# A minibinder against a Streptomyces YceI-like protein

The starting design is a helical minibinder of 65 residues. It rests its first and fourth helices against the target, a lipid/polyisoprenoid-binding YceI-like domain-containing protein from Streptomyces.

Target sequence: MIGTPVDIGRLTGVWRIDPAHSEVSFTVRHLMVRVRGGFTRFSGTITVEDEPDRSGVRAQVDTASVDTRNARRDEQVRGADFLDSESHPTASFESARVSRKDGRYVVEGQLTIRGEMRTVAFDLFLLGVDTDASGGTRAGFRAYSRISRSQFGVTGNVPLPGGRVLIGDTVTLEVEIEALKER

Starting binder: MSEEEKRQFFLIKQDLLKVIKKYSKKIKENPKANSLINKILSMDSEKDSFEEFLRLVDEFMKAAE

Predicted complex (target, then binder):
């Protein structure tokens, strides 16, 4: 129900990301195709207040948990020229500003990858809020951003004789979250 | 090829297979691209140079544009 108001009273609170029902994914160009991967281990907390600017997101991923469904690529991505997961076991995001715009939220904050911290904005959409039969409350969110991997030192590539490179710089981040309301 | 070059070689060939799957009609309709991809896929990490492999990959990408 993107763009449909949700009763803010049901949404206000502290929400814990449920990694079993969530997905943190990325897409980058290789050759002429897009390669999609994700991270299988992550956690985070979403705090919703009546005023959006008092709300926040804090999240992290285990960089070694990268999964592109290709073992050779996963090994490369964990390596020194990409995520360097041995030296940088986590990537993290901490919001600094949340605002509402055209039926969505804009969540601006610090994204840290490979020890490099950069300001990034996510477009975040509330998908819905539901109370299950056991009385627990779940909320669904989808977030989207585009980043430059070179700005985070993730510069691994294969230069070609004609001066182009094999791997694109723009990484599309797509995050789909189910979160559980903590009391 | 070095161990790192072999790793890149195999990854690039795996991605080229995805390119072929996605763009098979366009490749078949372009004799130059089709010839290049067949040559690239037949290359051997133990016999062929990584430099020549990358040169052919670059030519393929240009031909397929």
């Amino acid at each position: 129900m993107i763009g449909t108001p949700v009763d803010i009273g049901r949404l206000t609170g502290v929400w814990r990301i449920d990694p079993a029902h969530s997905e943190v994914s990325f897409t980058v160009r290789h050759l002429m195709v897009r390669v999609r991967g994700g991270f299988t281990r992550f956690s985070g907390t979403i705090t919703v207040e009546d005023e959006p600017d008092r709300s926040g997101v804090r999240a992290q991923v285990d960089t070694a948990s990268v999964d592109t469904r290709n073992a050779r690529r996963d090994e490369q991505v964990r390596g020194a020229d990409f995520l360097d997961s041995e030296s940088h076991p986590t990537a993290s995001f901490e919001s600094a500003r949340v605002s509402r715009k055209d039926g969505r939220y804009v969540v601006e904050g610090q994204l840290t990858i490979r020890g490099e911290m950069r300001t990034v904005a996510f477009d975040l959409f509330l998908l819905g809020v539901d109370t299950d039969a056991s009385g627990g409350t779940r909320a669904g969110f989808r977030a989207y951003s585009r980043i430059s991997r070179s700005q985070f030192g993730v510069t691994g590539n294969v230069p070609l004789p004609g001066g182009r490179v094999l791997i694109g710089d723009t990484v599309t981040l797509e995050v789909e979250i189910e979160a559980l309301k903590e009391r | 090829m070095s161990e790192e070059e072999k790793r890149q070689f195999f990854l690039i060939k795996q991605d080229l297979l995805k390119v072929i799957k996605k763009y098979s009609k366009k490749i078949k309709e372009n004799p130059k691209a089709n010839s290049l991809i067949n040559k690239i896929l037949s290359m051997d990490s133990e016999k062929d140079s990584f430099e020549e492999f990358l040169r052919l990959v670059d030519e393929f990408m240009k031909a397929a544009e």

All structures and effects here are computed, so they are plausible predictions that no measurement has confirmed.

Target residues are always labelled as such, and all others belong to the binder. Helix 1 lies along a polar, positively charged patch formed by target N70, R72, R73 and Q76. Helix 4 meets the target loop from V158 to R164, and both helices touch the hydrophobic target pair L31 and M32. Each variant is made from, and compared with, the best design so far, called the incumbent.

## The edges of the interface

What does R7Y/F10I/D58T/F60L do to the starting design?

Result: The modelled interaction gets weaker. Y7 and I10 lie against target R72, and L60 keeps the contact with target M32. In helix 4, D58 has a salt bridge to target R164 and a hydrogen bond to the backbone of target G162. The neutral T58 loses both, a plausible cost, though no replacement is tested alone.

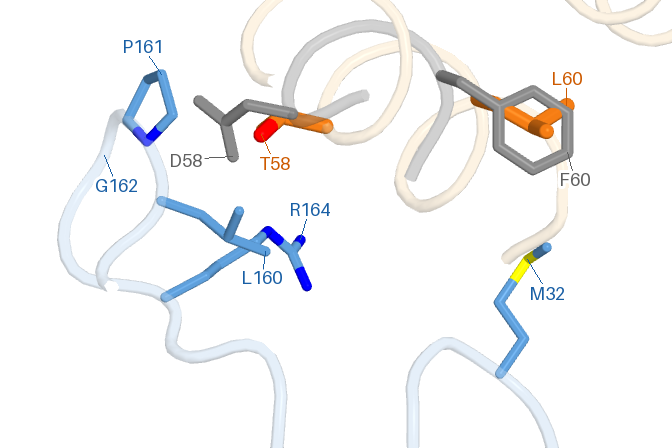
D58T and F60L beside target M32, L160, P161, G162 and R164, with old side chains gray, new ones orange and target residues blue. These views use one predicted model apiece and draw its polar contacts as dashes; the text counts only contacts that most of the models share.

How does the helix 1 pair R7K/K13I fare?

Result: It is predicted to be helpful and becomes the incumbent. R7 only grazes target E75, and neither new side chain has a steady partner. Elsewhere, Y23 gains contact with target M32 while Q8 eases off target V158. These contacts do not clearly explain the gain.

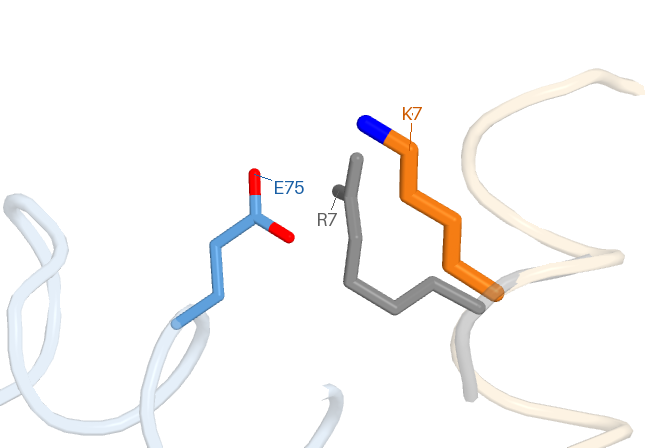
R7K near target E75.

## The central faces of helices 1 and 4

What follows from L11R/D15E/V19Q/M61E?

Result: This variant is predicted to bind far more weakly, and it cannot be placed reliably on the target. In the incumbent, V19 and M61 both cover target L31 and M32, L11 lies against the polar patch, and D15 bonds with target H30 and R73. Putting polar side chains at three hydrophobic contacts probably removes too much packing.

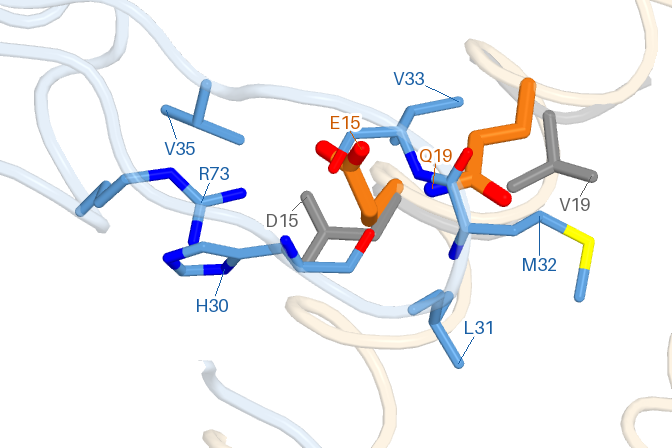
V19Q and D15E laid onto the earlier pose, with target H30, L31, M32, V33 and R73.

How does F10Q/Q14N/D15Q/M61V compare?

Result: The modelled interaction gets much weaker. Q10 loses the contact with target R72, and the shorter N14 no longer hydrogen-bonds to target N70. Q15 still touches the target but gives up the bonds to its H30 and R73. V61 keeps target M32 while losing target L31 and R164. Any of these losses could contribute.

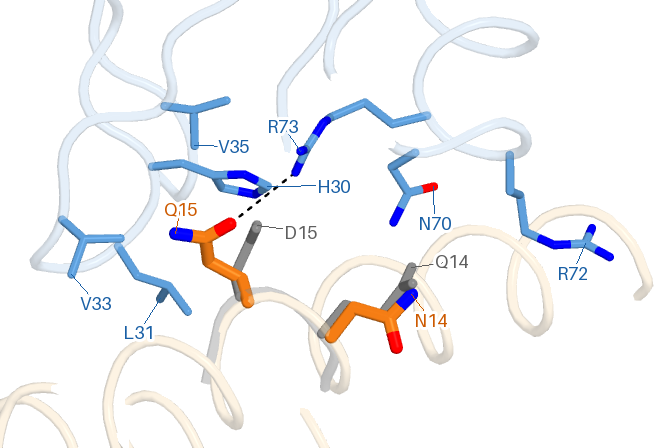
D15Q and Q14N with target H30, L31, V33, N70 and R73.

What happens with L54M/M61F in helix 4?

Result: The pair is computed to be strongly unfavorable, leaving no dependable pose. In the incumbent, L54 sits on target V158 and L160, while M61 reaches target L31, M32 and R164. Both replacements are hydrophobic, which suggests that shape matters too. A rigid ring, for example, may not fit where flexible methionine does.

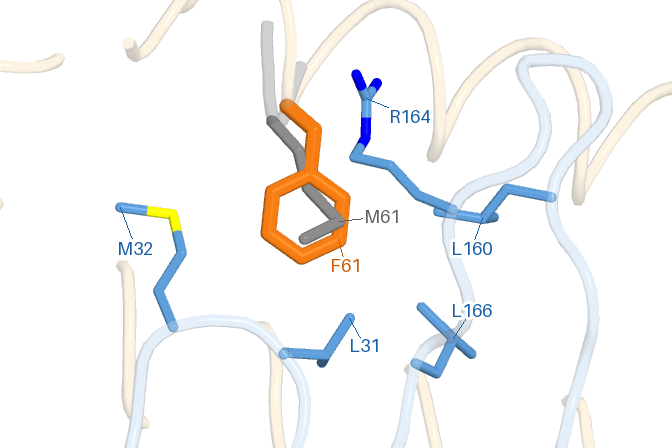
M61F among target L31, M32, L160, R164 and L166.

What is the effect of Q8K/L11A/L54V/K62E?

Result: Predicted binding is far weaker, and the binder's position becomes uncertain. Q8 and K62 only brush the target, whereas L11 and L54 supply packing from each helix. Shortening both leucines may be the cost, although the charge changes could also matter.

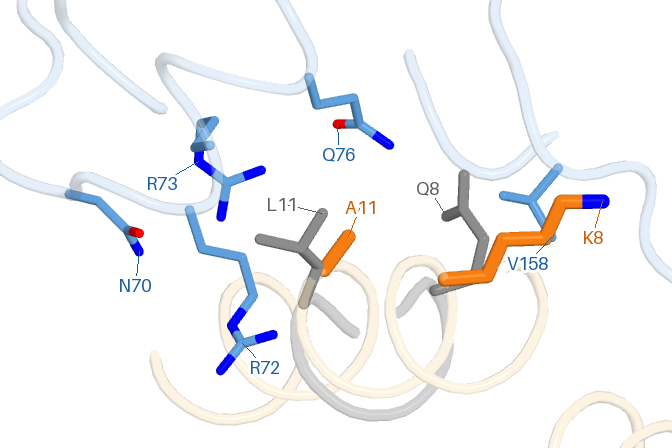
L11A and Q8K laid onto the earlier pose, with target R72, R73, Q76 and V158.

Where does L11I/L54S leave the interaction?

Result: It is predicted to be very harmful, with no trustworthy pose. Isoleucine branches closer to the backbone than leucine and may fit differently against target R72, R73 and Q76. Small, polar serine is probably a poor partner for target V158 and L160. The two effects cannot be separated.

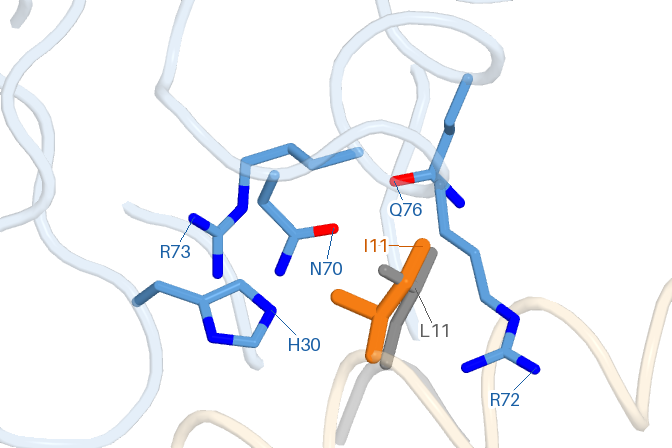
L11I beside target H30, N70, R72, R73 and Q76.

## Helix 1 and the polar patch

What comes of L11E/K28E?

Result: The modelled interaction weakens sharply, and no clear placement emerges. K28, in helix 2, has no steady target contact, so position 11 is the likelier cause. Glutamate might seem to suit target R72 and R73, but leucine probably uses the nonpolar stems of those arginines, a contact that opposite charge need not replace.

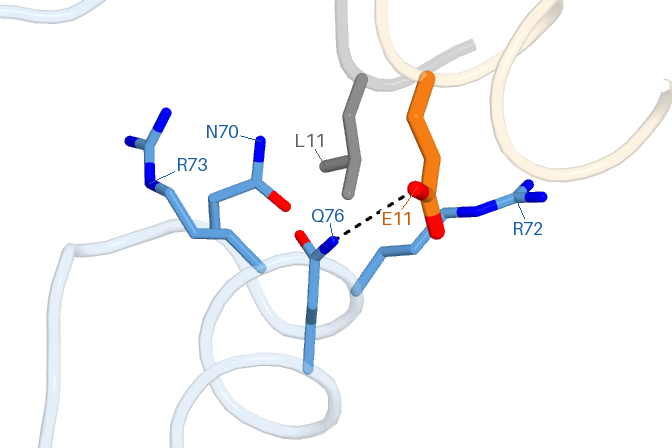
L11E facing target N70, R72, R73 and Q76.

How does the binder respond to Q8E/L11R?

Result: It is predicted to bind much more weakly, again without a reliable pose. Q8 makes only glancing contact with target Q76 and V158. In the incumbent's orientation, R11 would bring positive charge up against target R72 and R73, which may repel it.

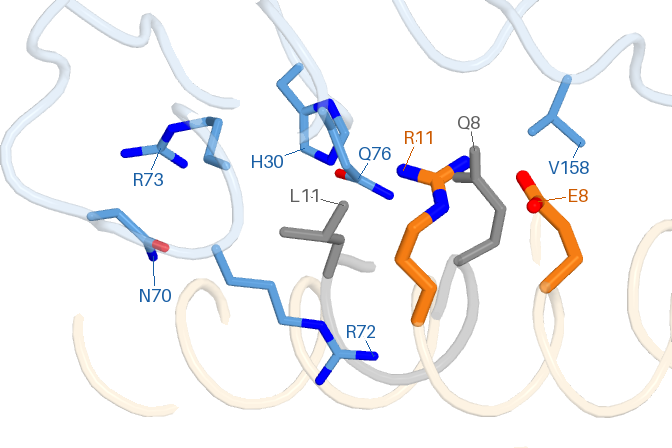
L11R and Q8E with target R72, R73, Q76 and V158.

What does E5K/L11R/L16V/V57L produce?

Result: The modelled interaction gets stronger, and all four replacements enter the incumbent. The binder shifts on the target. K5 forms a new salt bridge with target D81, and R11 rests on target R72 alone. V16 retains target L31, which L57 now contacts more fully than V57 does in the earlier pose.

The shift also brings F9 against target Q76, F82 and N157. In exchange, I12 leaves target L166, and the hydrogen bonds from Q14 to target N70 and from D15 to target H30 disappear. No single replacement earns the credit, but the new orientation may explain why R11 is tolerated here, unlike in the two earlier variants that carry it.

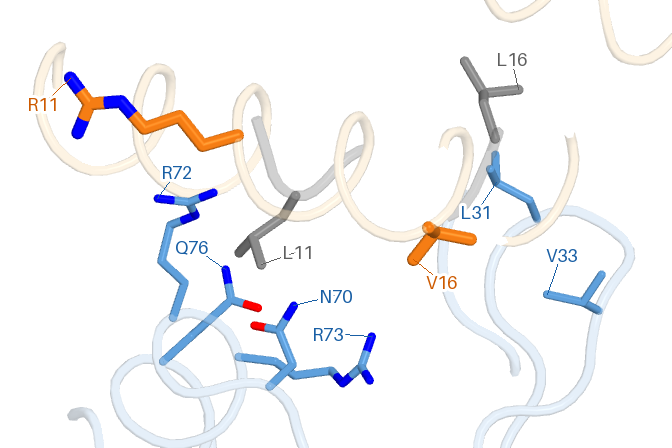
L11R and L16V near target L31, V33, R72, R73 and Q76.

What happens when D15R/D58R is added?

Result: The change is computed to be highly unfavorable, and the pose is left unresolved. In the shifted incumbent, D15 hydrogen-bonds to target N70 and pairs with target R72, while D58 touches target P161. Reversing both charges removes that salt bridge and probably adds repulsion from an arginine-rich surface.

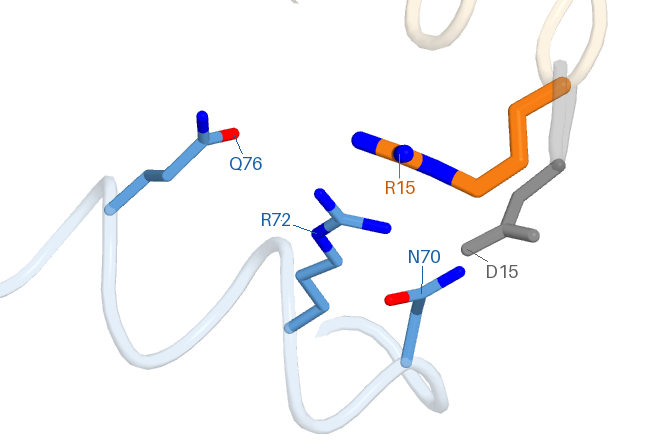
D15R beside target N70, R72 and Q76.

## The hydrophobic surfaces around target V158 and L31

How does M1N/F50W fare?

Result: It is predicted to be harmless but no real help, so the incumbent stays. The terminal M1 only skims target N157 and V158, leaving N1 little to lose. In helix 4, W50 meets target V158 as F50 does, suggesting that either ring serves. Elsewhere, V16 gains target H30 and L54 loses target V158.

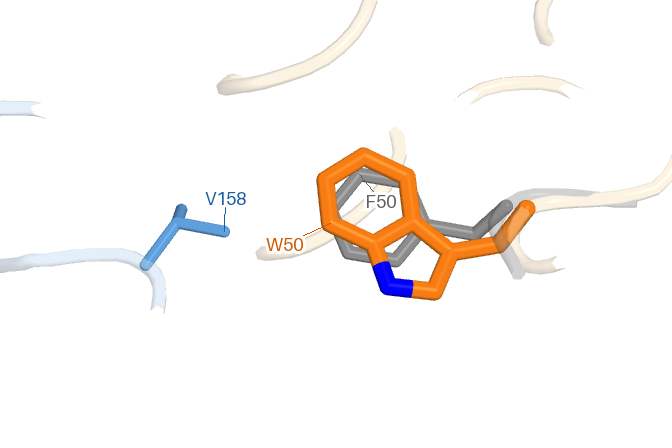
F50W next to target V158.

What is the effect of V16L/K25P?

Result: This variant is predicted to bind more tightly and becomes the incumbent. V16 reaches only target L31, whereas the longer leucine covers target H30, L31, V33 and V35. L54 also picks up target L160, and D58 regains its hydrogen bond to the backbone of target G162. P25, in helix 2, has no steady target contact, so fuller packing at position 16 is the likelier explanation, though proline could act through the fold.

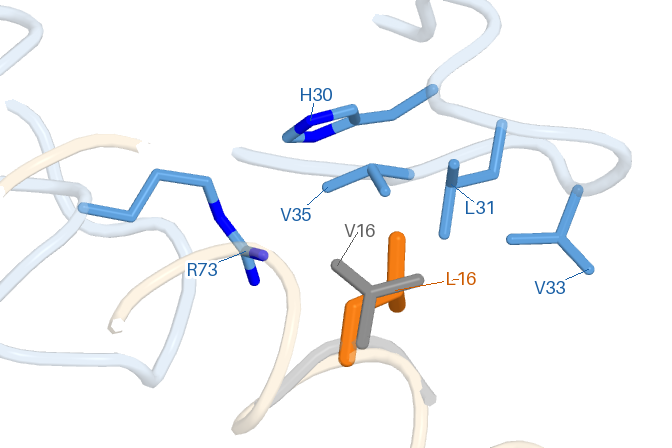
V16L among target H30, L31, V33, V35 and R73.

## The N-terminal half of helix 1

What follows from R11L/L57V?

Result: The modelled interaction gets far weaker. L11 again spreads over target R72, R73 and Q76, while the shorter V57 scarcely reaches target L31. The binder moves, recovering early contacts through F10 and I12 but losing the K5 salt bridge and the contact of F9 with target Q76. More packing at one position can thus accompany a poorer interface overall.

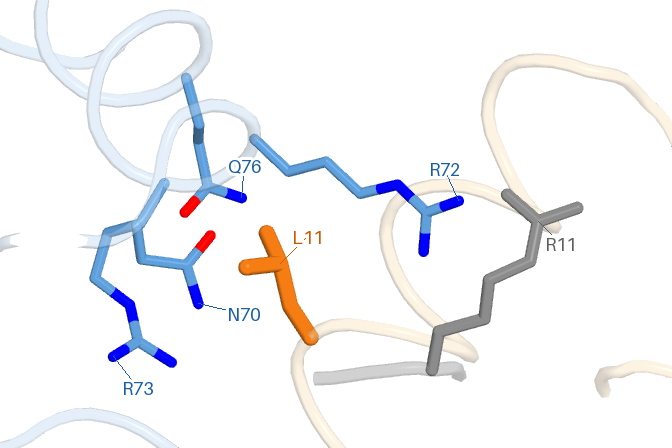
R11L with target N70, R72, R73 and Q76, the old binder laid onto the new pose.

How does K5E/F9H/I13K/L57V compare?

Result: The set is predicted to be very harmful, and the pose shifts. E5 loses the salt bridge to target D81, whose charge it now shares. H9 gives up the broad contact that F9 makes with target Q76, F82, N157, V158 and L166. K13 loses the hold of I13 on target L31 and L166, and V57 only grazes the surface. Lost charge pairing and lost hydrophobic packing probably both contribute.

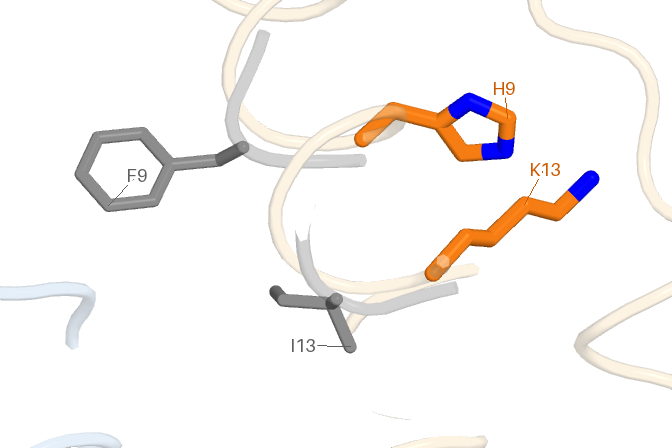
F9H and I13K, the old binder laid onto the new pose, with no target residue close enough to be drawn.

What does E4A/R11L do?

Result: Binding is predicted to be much weaker. Neither E4 nor A4 has a steady target contact, which points toward position 11. L11 settles back onto target R72, R73 and Q76, and the binder shifts even with L57 present, parting K5 from target D81 and F9 from target Q76. Leucine here seems to favor the original orientation, while arginine, with suitable neighbors, supports the other.

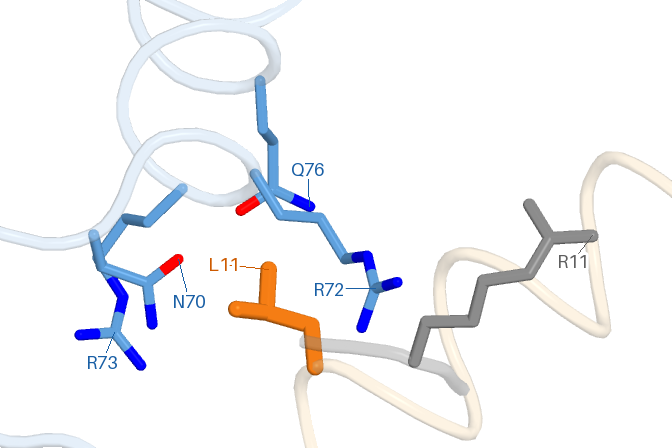
R11L beside target N70, R72, R73 and Q76.

## The whole interface

The best design carries E5K/R7K/L11R/K13I/K25P/V57L, with position 16 back at its original leucine. It is predicted to bind far more tightly than the starting design, and its interface is modelled with confidence.

Final binder: MSEEKKKQFFRIIQDLLKVIKKYSPKIKENPKANSLINKILSMDSEKDSFEEFLRLLDEFMKAAE

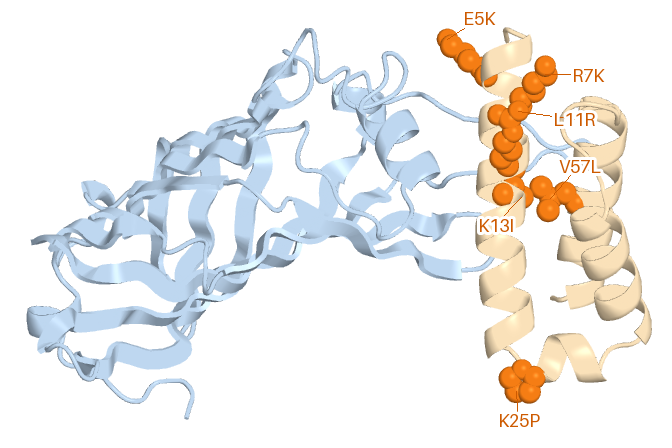
The final complex, with the target pale blue, the binder pale orange and side chains that differ from the start as orange spheres.

The predictions favor a hydrophobic center with matched charges around it. Aliphatic I13, L16, L17 and L57, together with flexible M61, surround target L31. Aromatic F9 spans target F82, V158 and L166, while L54 and an aromatic residue at position 50 also cover target V158. Around them, K5 pairs with target D81, D15 with target R72 and E65 with target R164, and D58 hydrogen-bonds to the backbone of target G162. Arginine is preferred at position 11, but only alongside the residues that accompany the shifted pose.

Since every variant combines replacements, the cautions are inferences. The predictions disfavor shrinking the central hydrophobic side chains or making them polar, removing the acids at positions 15 and 58, and restoring L11 once the binder has shifted.